The target is a bacterial pyridoxamine 5'-phosphate oxidase family protein.

Target sequence: MDTLKEFQKMMAEQTDLALATVGADGIPNVRVVNYYFNPENNVIYFATFKNNDKVKEIKQNQNVAFTTIPKKENEHIKAKGIAIKSKKSIFDLADCFCEKIPDYRETIEYGGKSLIVYEIHFKTATVVLDLSNIKTLKL

Starting nanobody, numbered sequentially along the chain: QLQLVESGGGLVQAGGSLRLSCTASGSVVVWGWFRQGPGKEREFVAYIYIDGSSSYYADSVKGRFTISRDNAKNTLYLQMNSLKSEDTAVYYCAASKGLGIVFQVWGKGTRVTVSS

Structure prediction before any mutation:
Amino acid sequence: MDTLKEFQKMMAEQTDLALATVGADGIPNVRVVNYYFNPENNVIYFATFKNNDKVKEIKQNQNVAFTTIPKKENEHIKAKGIAIKSKKSIFDLADCFCEKIPDYRETIEYGGKSLIVYEIHFKTATVVLDLSNIKTLKL
Amino acid sequence: QLQLVESGGGLVQAGGSLRLSCTASGSVVVWGWFRQGPGKEREFVAYIYIDGSSSYYADSVKGRFTISRDNAKNTLYLQMNSLKSEDTAVYYCAASKGLGIVFQVWGKGTRVTVSS
């Protein structure tokens, strides 16, 4: 089994992940975000509105965890890493996001000035194909 | 198909108040308000999750506007207080049908004019 190939396939096919953050109180929060994954640098990008709680929490503690949400069966990717504010704007990434999520076009057009982009960087991932195929991938 | 209908727009004097409503024809996960002023691009105003757990506001309206919802009526509200001339705009209700903050459905808008 080519774990890297399966990882890249899942990250390309799946569009949503549950992102866990931890604020100053040490209590985790979780929410779903839409994401784009760049297989050239293994970075996850997501956009969020300015001044929301996840932005404040990431500024205080950049440590994050995520699980992708399966499109089929139980396939998913889990990882721990860091979230940092991207130098790229949502407008720079619009084509990438809209290729995967066509309905994002109007949100970017009308709300893009209020959106900021975060990057998730991670060194290892758990790749779950099914109950009998769970592998760790080093990136 | 999910439809959004805004109401409550009108003419109001600066310093006044107005409440906008948006009725949805079906289930939404995240919904909110955008606005487009004369000669300006459409911009974010506020949004709220369906469970009421979080609400978020643009800096320009924070402290003056309150977003809320009535689940029994499937209705979103925007209470606008301390209105300024720069709040003059067409206000659009928007909603996500999915899990993230991807606004897929838009109302036709309701016009608010704030006179000095």

All structures and binding effects described here are computed predictions that have not been tested by experiment.

Q: What does Y56D+V102A+F103S do to the starting design? In the binder's CDR2 region, Y56 rests on target N52. In CDR3, V102 touches target I101, D103 and Y104, while F103 lies against target F49 and makes a backbone hydrogen bond to target T107.

A: The mutant is predicted to be damaging, so the starting design remains the current lead. No reliable binding pose emerges. Losing hydrophobic side chains is a plausible cause, but this mutant cannot separate the three substitutions.

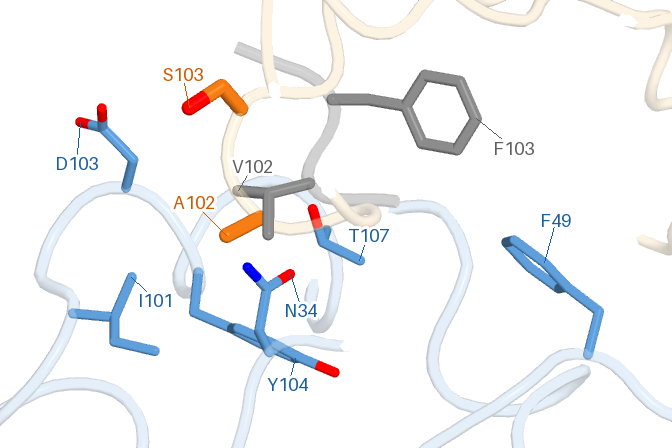
V102A and F103S are shown near target F49, I101, D103, Y104 and T107, with old side chains in gray, new ones in orange and target residues in blue. These views use one predicted model apiece and draw its polar contacts as dashes; only those that persist from model to model count as bonds in the text.

Q: What happens with F103S alone, which replaces the binder ring that meets target F49?

A: The predicted effect is strongly negative, and the substitution is dropped. Again the binder cannot be placed with confidence. A small, polar serine probably cannot supply the nonpolar surface that phenylalanine offers near target F49 and T107.

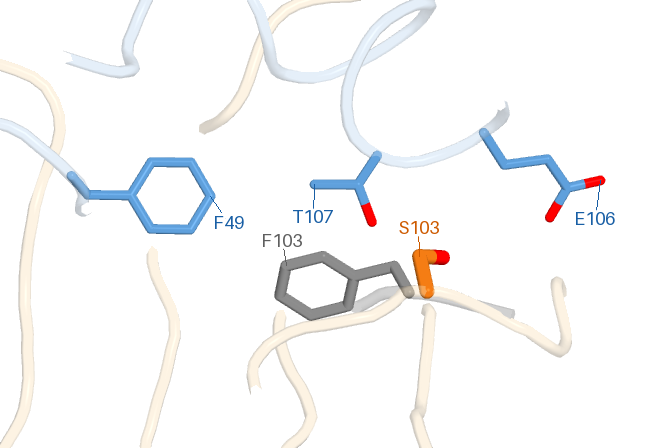
F103S is shown with target F49, E106 and T107.

Q: Binder Y56 leans on N52 in a target loop. How does Y56N fare?

A: The modelled interface improves, and this mutant becomes the current lead. N56 forms a hydrogen bond to the backbone of target K50. A compact amide may suit this polar loop better than a bulky ring does.

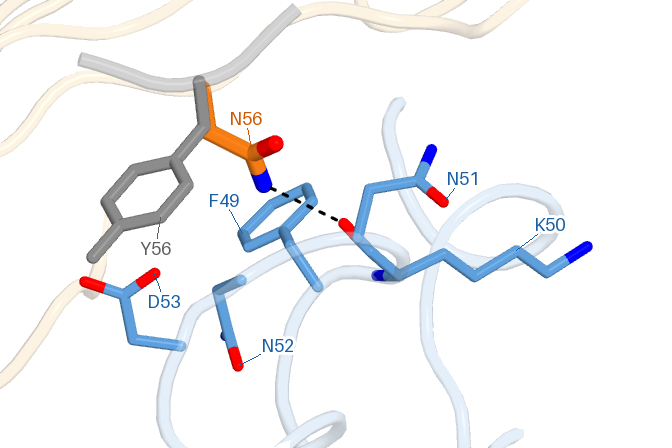
Y56N appears beside target K50, N51 and N52.

Q: Binder I50, in CDR2, has no consistent contact with the target. What follows from I50W?

A: It is predicted to be advantageous and joins Y56N in the current lead. W50 makes no consistent contact either. Elsewhere, packing is gained between binder V102 and target I101 and between binder F103 and target T107, while binder Q104 loses its hydrogen bond to target D103. The effect may be indirect, since contacts at position 50 do not explain it.

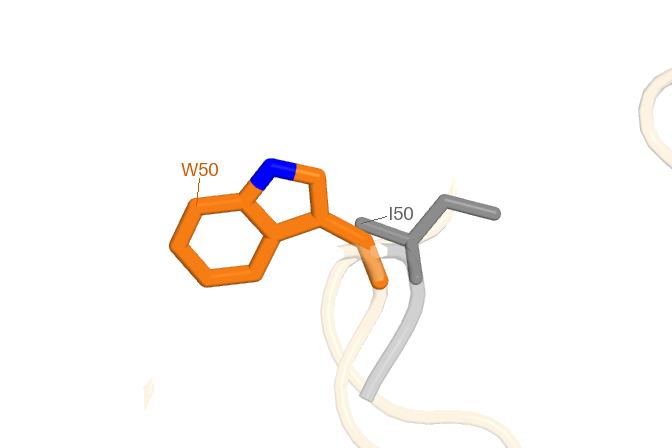
I50W is shown with no target residue near enough to draw.

Q: In the current lead, the binder's I101 in CDR3 touches target F49 and makes a backbone hydrogen bond to target N34. What is the effect of I101F?

A: The substitution is predicted to be tolerated, with no clear benefit, and is not kept. F101 still meets target F49 but lacks the bond to N34, while binder Q104 regains its bond to target D103. These changes may offset each other.

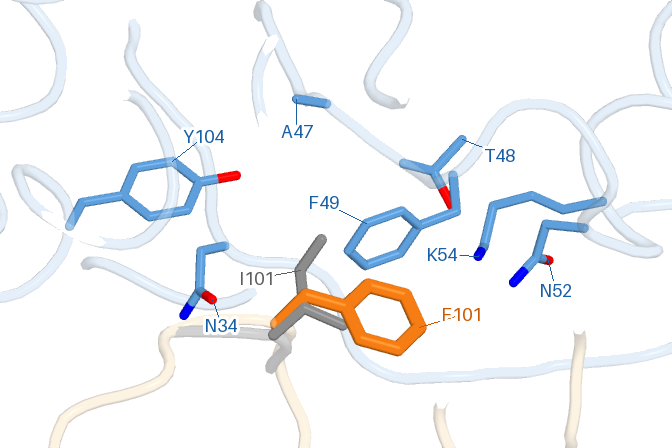
Binder I101F is shown among target N34, F49, N52 and Y104.

Q: How does S53G+G100S+V102A compare with the current lead? Binder S53 has no lasting target contact, G100 grazes target N34, and V102 sits against target N34, I101, D103 and Y104.

A: The modelled interface deteriorates, and the mutant is set aside. G53 remains out of steady contact, S100 touches and hydrogen-bonds to target N34, and A102 keeps only target D103 and Y104. Binder Y57 and I101 gain backbone hydrogen bonds to target N51 and T107 respectively, and binder Q104 bonds to target D103. Reduced packing or altered loop flexibility might outweigh these gains, but no single substitution can be blamed.

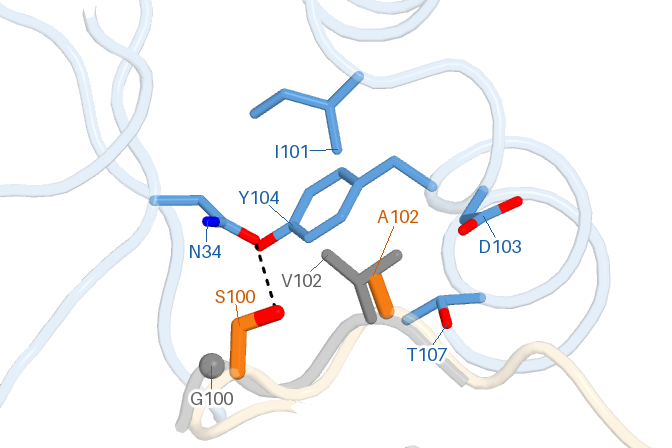
G100S and V102A are drawn with target N34, I101, D103 and Y104.

Q: Binder Y49, in CDR2, only brushes V32 on a target strand. What does Y49M change?

A: The predicted effect is neutral, and the current lead keeps Y49. M49 has no persistent target contact, which suggests that the tyrosine's glancing contact contributes little.

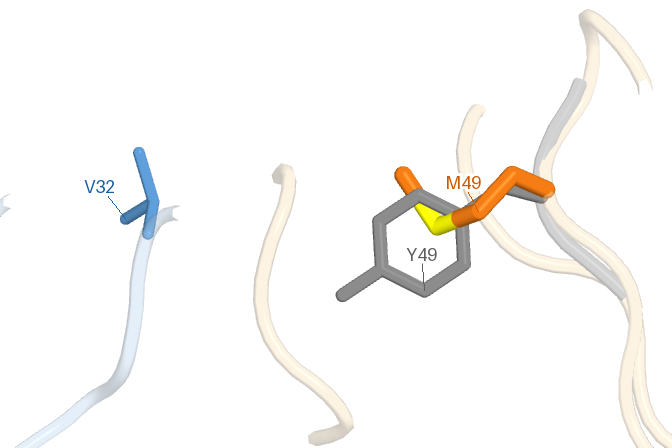
Y49M is shown near target V32.

Q: Binder N56 now makes only light contact with target K50, N51 and N52. What comes of lengthening it with N56Q?

A: The modelled interface is about as good as before, so N56 stays. Q56 rests on target N51 and hydrogen-bonds to its backbone. The loop appears to accept an amide of either length.

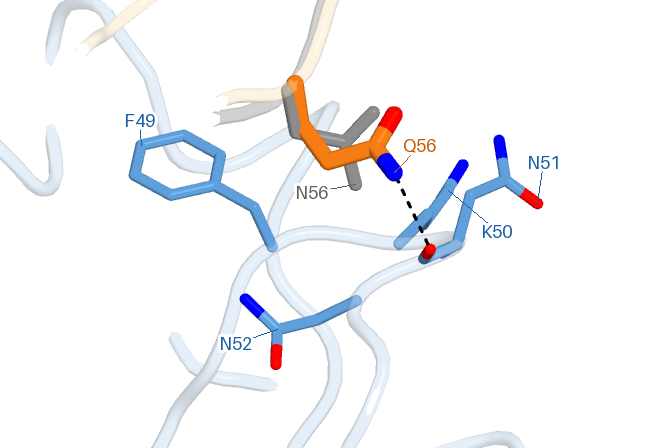
N56Q appears alongside target K50, N51 and N52.

Q: At the start of CDR2, binder Y47 lies against target F49. How does Y47M perform?

A: It is predicted to be tolerated and leaves the current lead unchanged. M47 also contacts target F49, so a flexible nonpolar chain can apparently stand in for the ring.

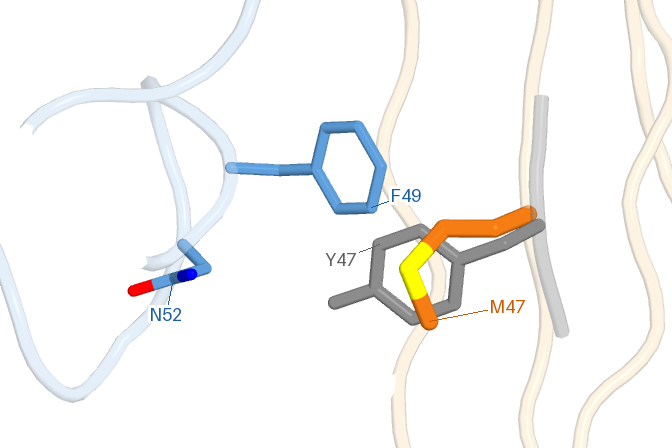
Y47M is shown with target F49 and N52.

Q: Binder V102 is surrounded by target N34, I101, D103 and Y104. What results from V102W?

A: The modelled interface deteriorates sharply, and the mutant is discarded. W102 loses that packing and makes only a backbone hydrogen bond to target T107. The binder shifts: its F34 leaves target Y110 for F49, its F44 and Y47 come off target F49, and its E41 and W106 reach target K113 and G111 respectively. Tryptophan is probably too large for the space that valine occupies.

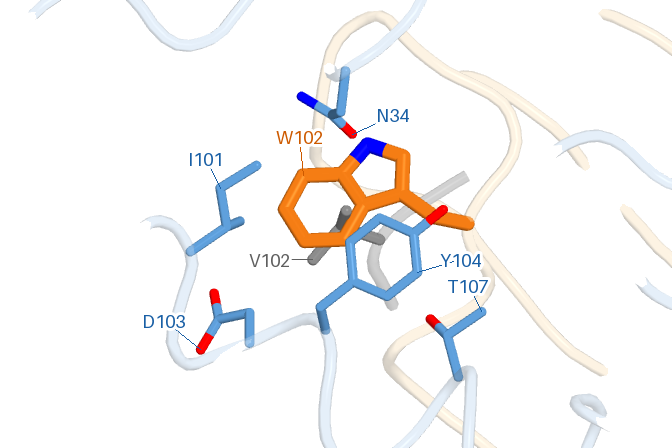
V102W is drawn with target N34, I101, D103, Y104 and T107.

Q: In the current lead, binder F103 rests on T107 in a target helix and makes a backbone hydrogen bond to it. What does adding a hydroxyl through F103Y do?

A: The predicted effect is negative, so F103 is retained. Y103 keeps the same interactions with target T107, leaving the result unexplained by contacts. The polar hydroxyl may be poorly accommodated.

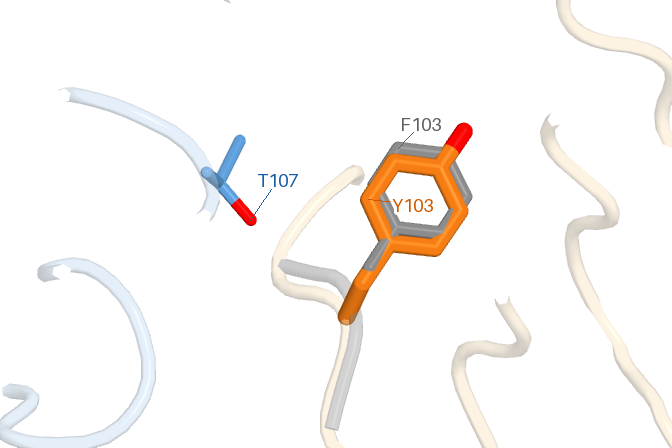
F103Y is shown beside target T107.

Q: How does F103W fare at the same binder position against target T107?

A: This mutant is predicted to be damaging and is not adopted. W103 preserves the packing and backbone bond to target T107, but binder W106 loses its packing against target E106. The larger ring may disturb how neighboring residues meet the helix.

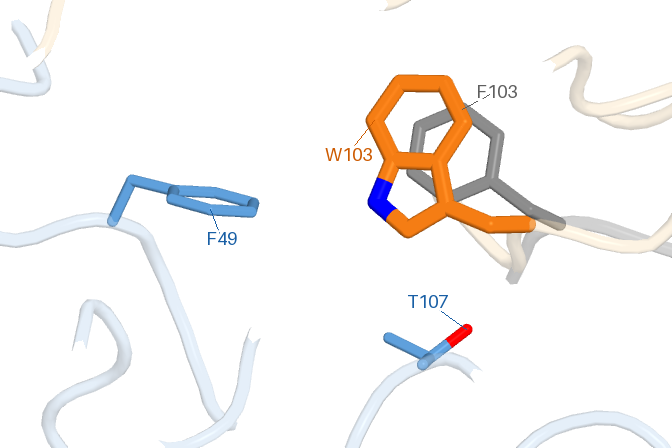
F103W appears with target F49 and T107.

Q: What is the outcome of L99I+V102M+F103L in CDR3? Binder L99 touches target V32, V102 contacts target N34, I101, D103 and Y104, and F103 sits on target T107.

A: The predicted effect is strongly negative, and the current lead stands. I99 still meets target V32, M102 keeps valine's partners except D103, and L103 packs against target F49 while retaining the backbone bond to T107. The binder moves, with its F34 trading target Y110 for F49 and its W106 losing hold of target E106. Binder E41 now touches target K113, and binder F44 gains a backbone bond to target S114. All three replacements are hydrophobic, so shape probably matters here, although their individual effects are unknown.

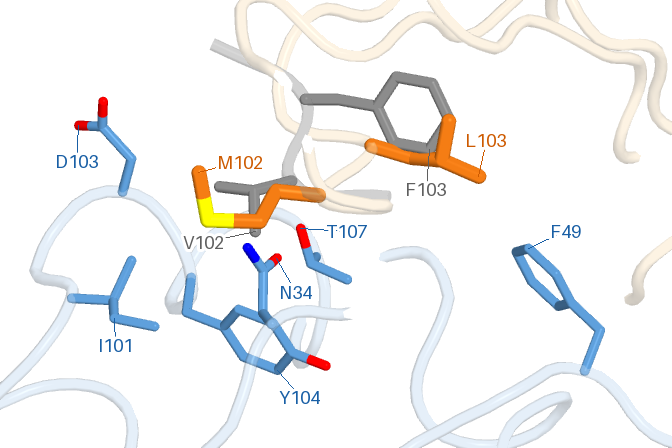
V102M and F103L are shown among target N34, F49, I101, Y104 and T107.

Q: Y47N puts a small polar residue where the binder's tyrosine contacts target F49. What is its effect?

A: The modelled interface holds about level, and Y47 stays. N47 still touches target F49, and binder N56 now does too. Together with Y47M, this suggests that position 47 does not need an aromatic ring.

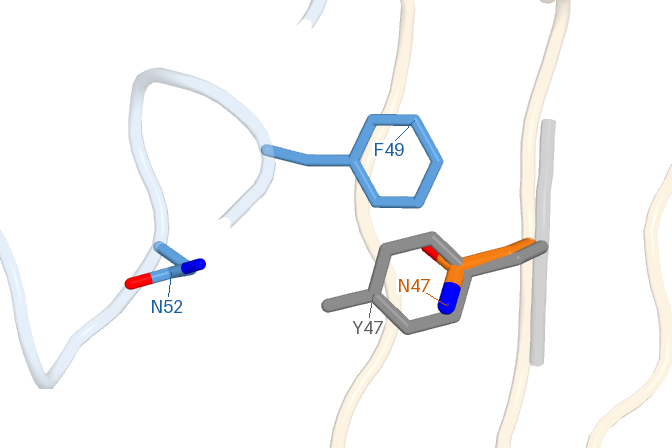
Y47N is drawn near target F49 and N52.

Q: What does S54E+V102A+Q104G do? Binder S54, in CDR2, has no regular target contact, V102 lies against target N34, I101, D103 and Y104, and Q104 rests on target D103.

A: The mutant is predicted to be advantageous, and all three substitutions enter the current lead. E54 touches target N52 and forms a salt bridge with target K54. A102 packs against target D103 and Y104 and makes a backbone hydrogen bond to N34, while G104 hardly reaches D103. Binder I101 gains packing against target Y104 and a backbone bond to T107. Charge pairing and a closer fit of CDR3 may both help, but the credit cannot be divided, and V102A also occurs in two damaging mutants.

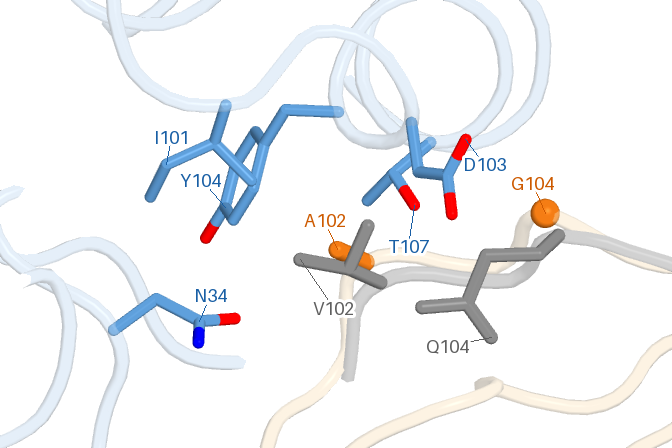
V102A and Q104G are shown with target N34, D103, Y104 and T107.

Q: How does Y49R+A102S+F103W fare? Binder Y49 skims target V32, A102 contacts target D103 and Y104 with a backbone bond to N34, and F103 contacts target F49 and T107 with a backbone bond to the latter.

A: It is predicted to be severely damaging and is not kept. R49 hydrogen-bonds to the backbone of target V32, but S102 retains only target D103, and W103 only its packing against target T107. Binder I101 also loses its packing against target Y104 and its backbone bond to T107. F103W probably contributes, given its effect alone, though the other substitutions may add to the loss.

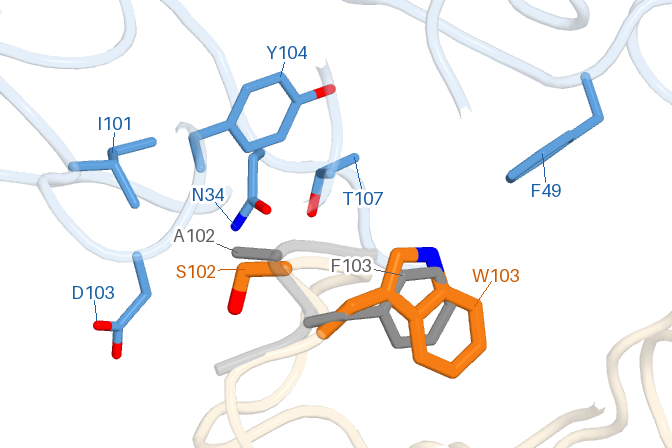
A102S and F103W appear with target N34, F49, D103, Y104 and T107.

The best design overall carries I50W+S54E+Y56N+V102A+Q104G. Its interface is modelled with confidence, and it is predicted to be far better than the starting nanobody.

Final sequence: QLQLVESGGGLVQAGGSLRLSCTASGSVVVWGWFRQGPGKEREFVAYIYWDGSESNYADSVKGRFTISRDNAKNTLYLQMNSLKSEDTAVYYCAASKGLGIAFGVWGKGTRVTVSS

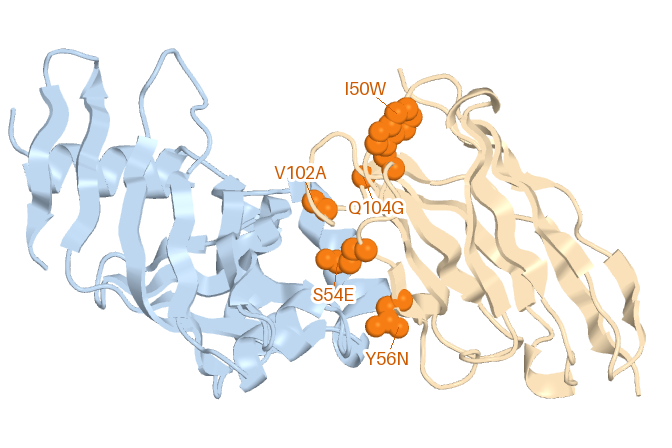
The whole final complex is shown with the target in pale blue, the binder in pale orange and the side chains that differ from the start as orange spheres.

The predictions favor a binder that covers target F49 and the helical surface from D103 to Y110 with well-fitted, largely hydrophobic side chains. In CDR3, binder I101 and F103 lie against target F49 and T107, L99 covers target V32, and K97 forms a salt bridge with target D103. Backbone hydrogen bonds tie the loop to target N34 and T107. Framework residues F34, R42 and W106 gather on target Y110, while F44 meets target F49 and S114, although no mutant tests these framework positions.

Phenylalanine is the preferred residue among those tried at binder position 103. Position 102 appears to need a small side chain such as valine or alanine, and position 101 accepts isoleucine or phenylalanine. Along the polar target stretch from K50 to K54, the predictions favor an amide at binder position 56. Glutamate at 54 is favored in combination with A102 and G104. Tryptophan at 50 helps without steady target contact, and positions 47 and 49 tolerate the single substitutions tried.

The predictions argue against serine, tyrosine or tryptophan at binder position 103 and against a bulky residue at 102. They also disfavor hydrophobic replacements in CDR3 that pull the framework out of its fit with target F49, E106 and Y110.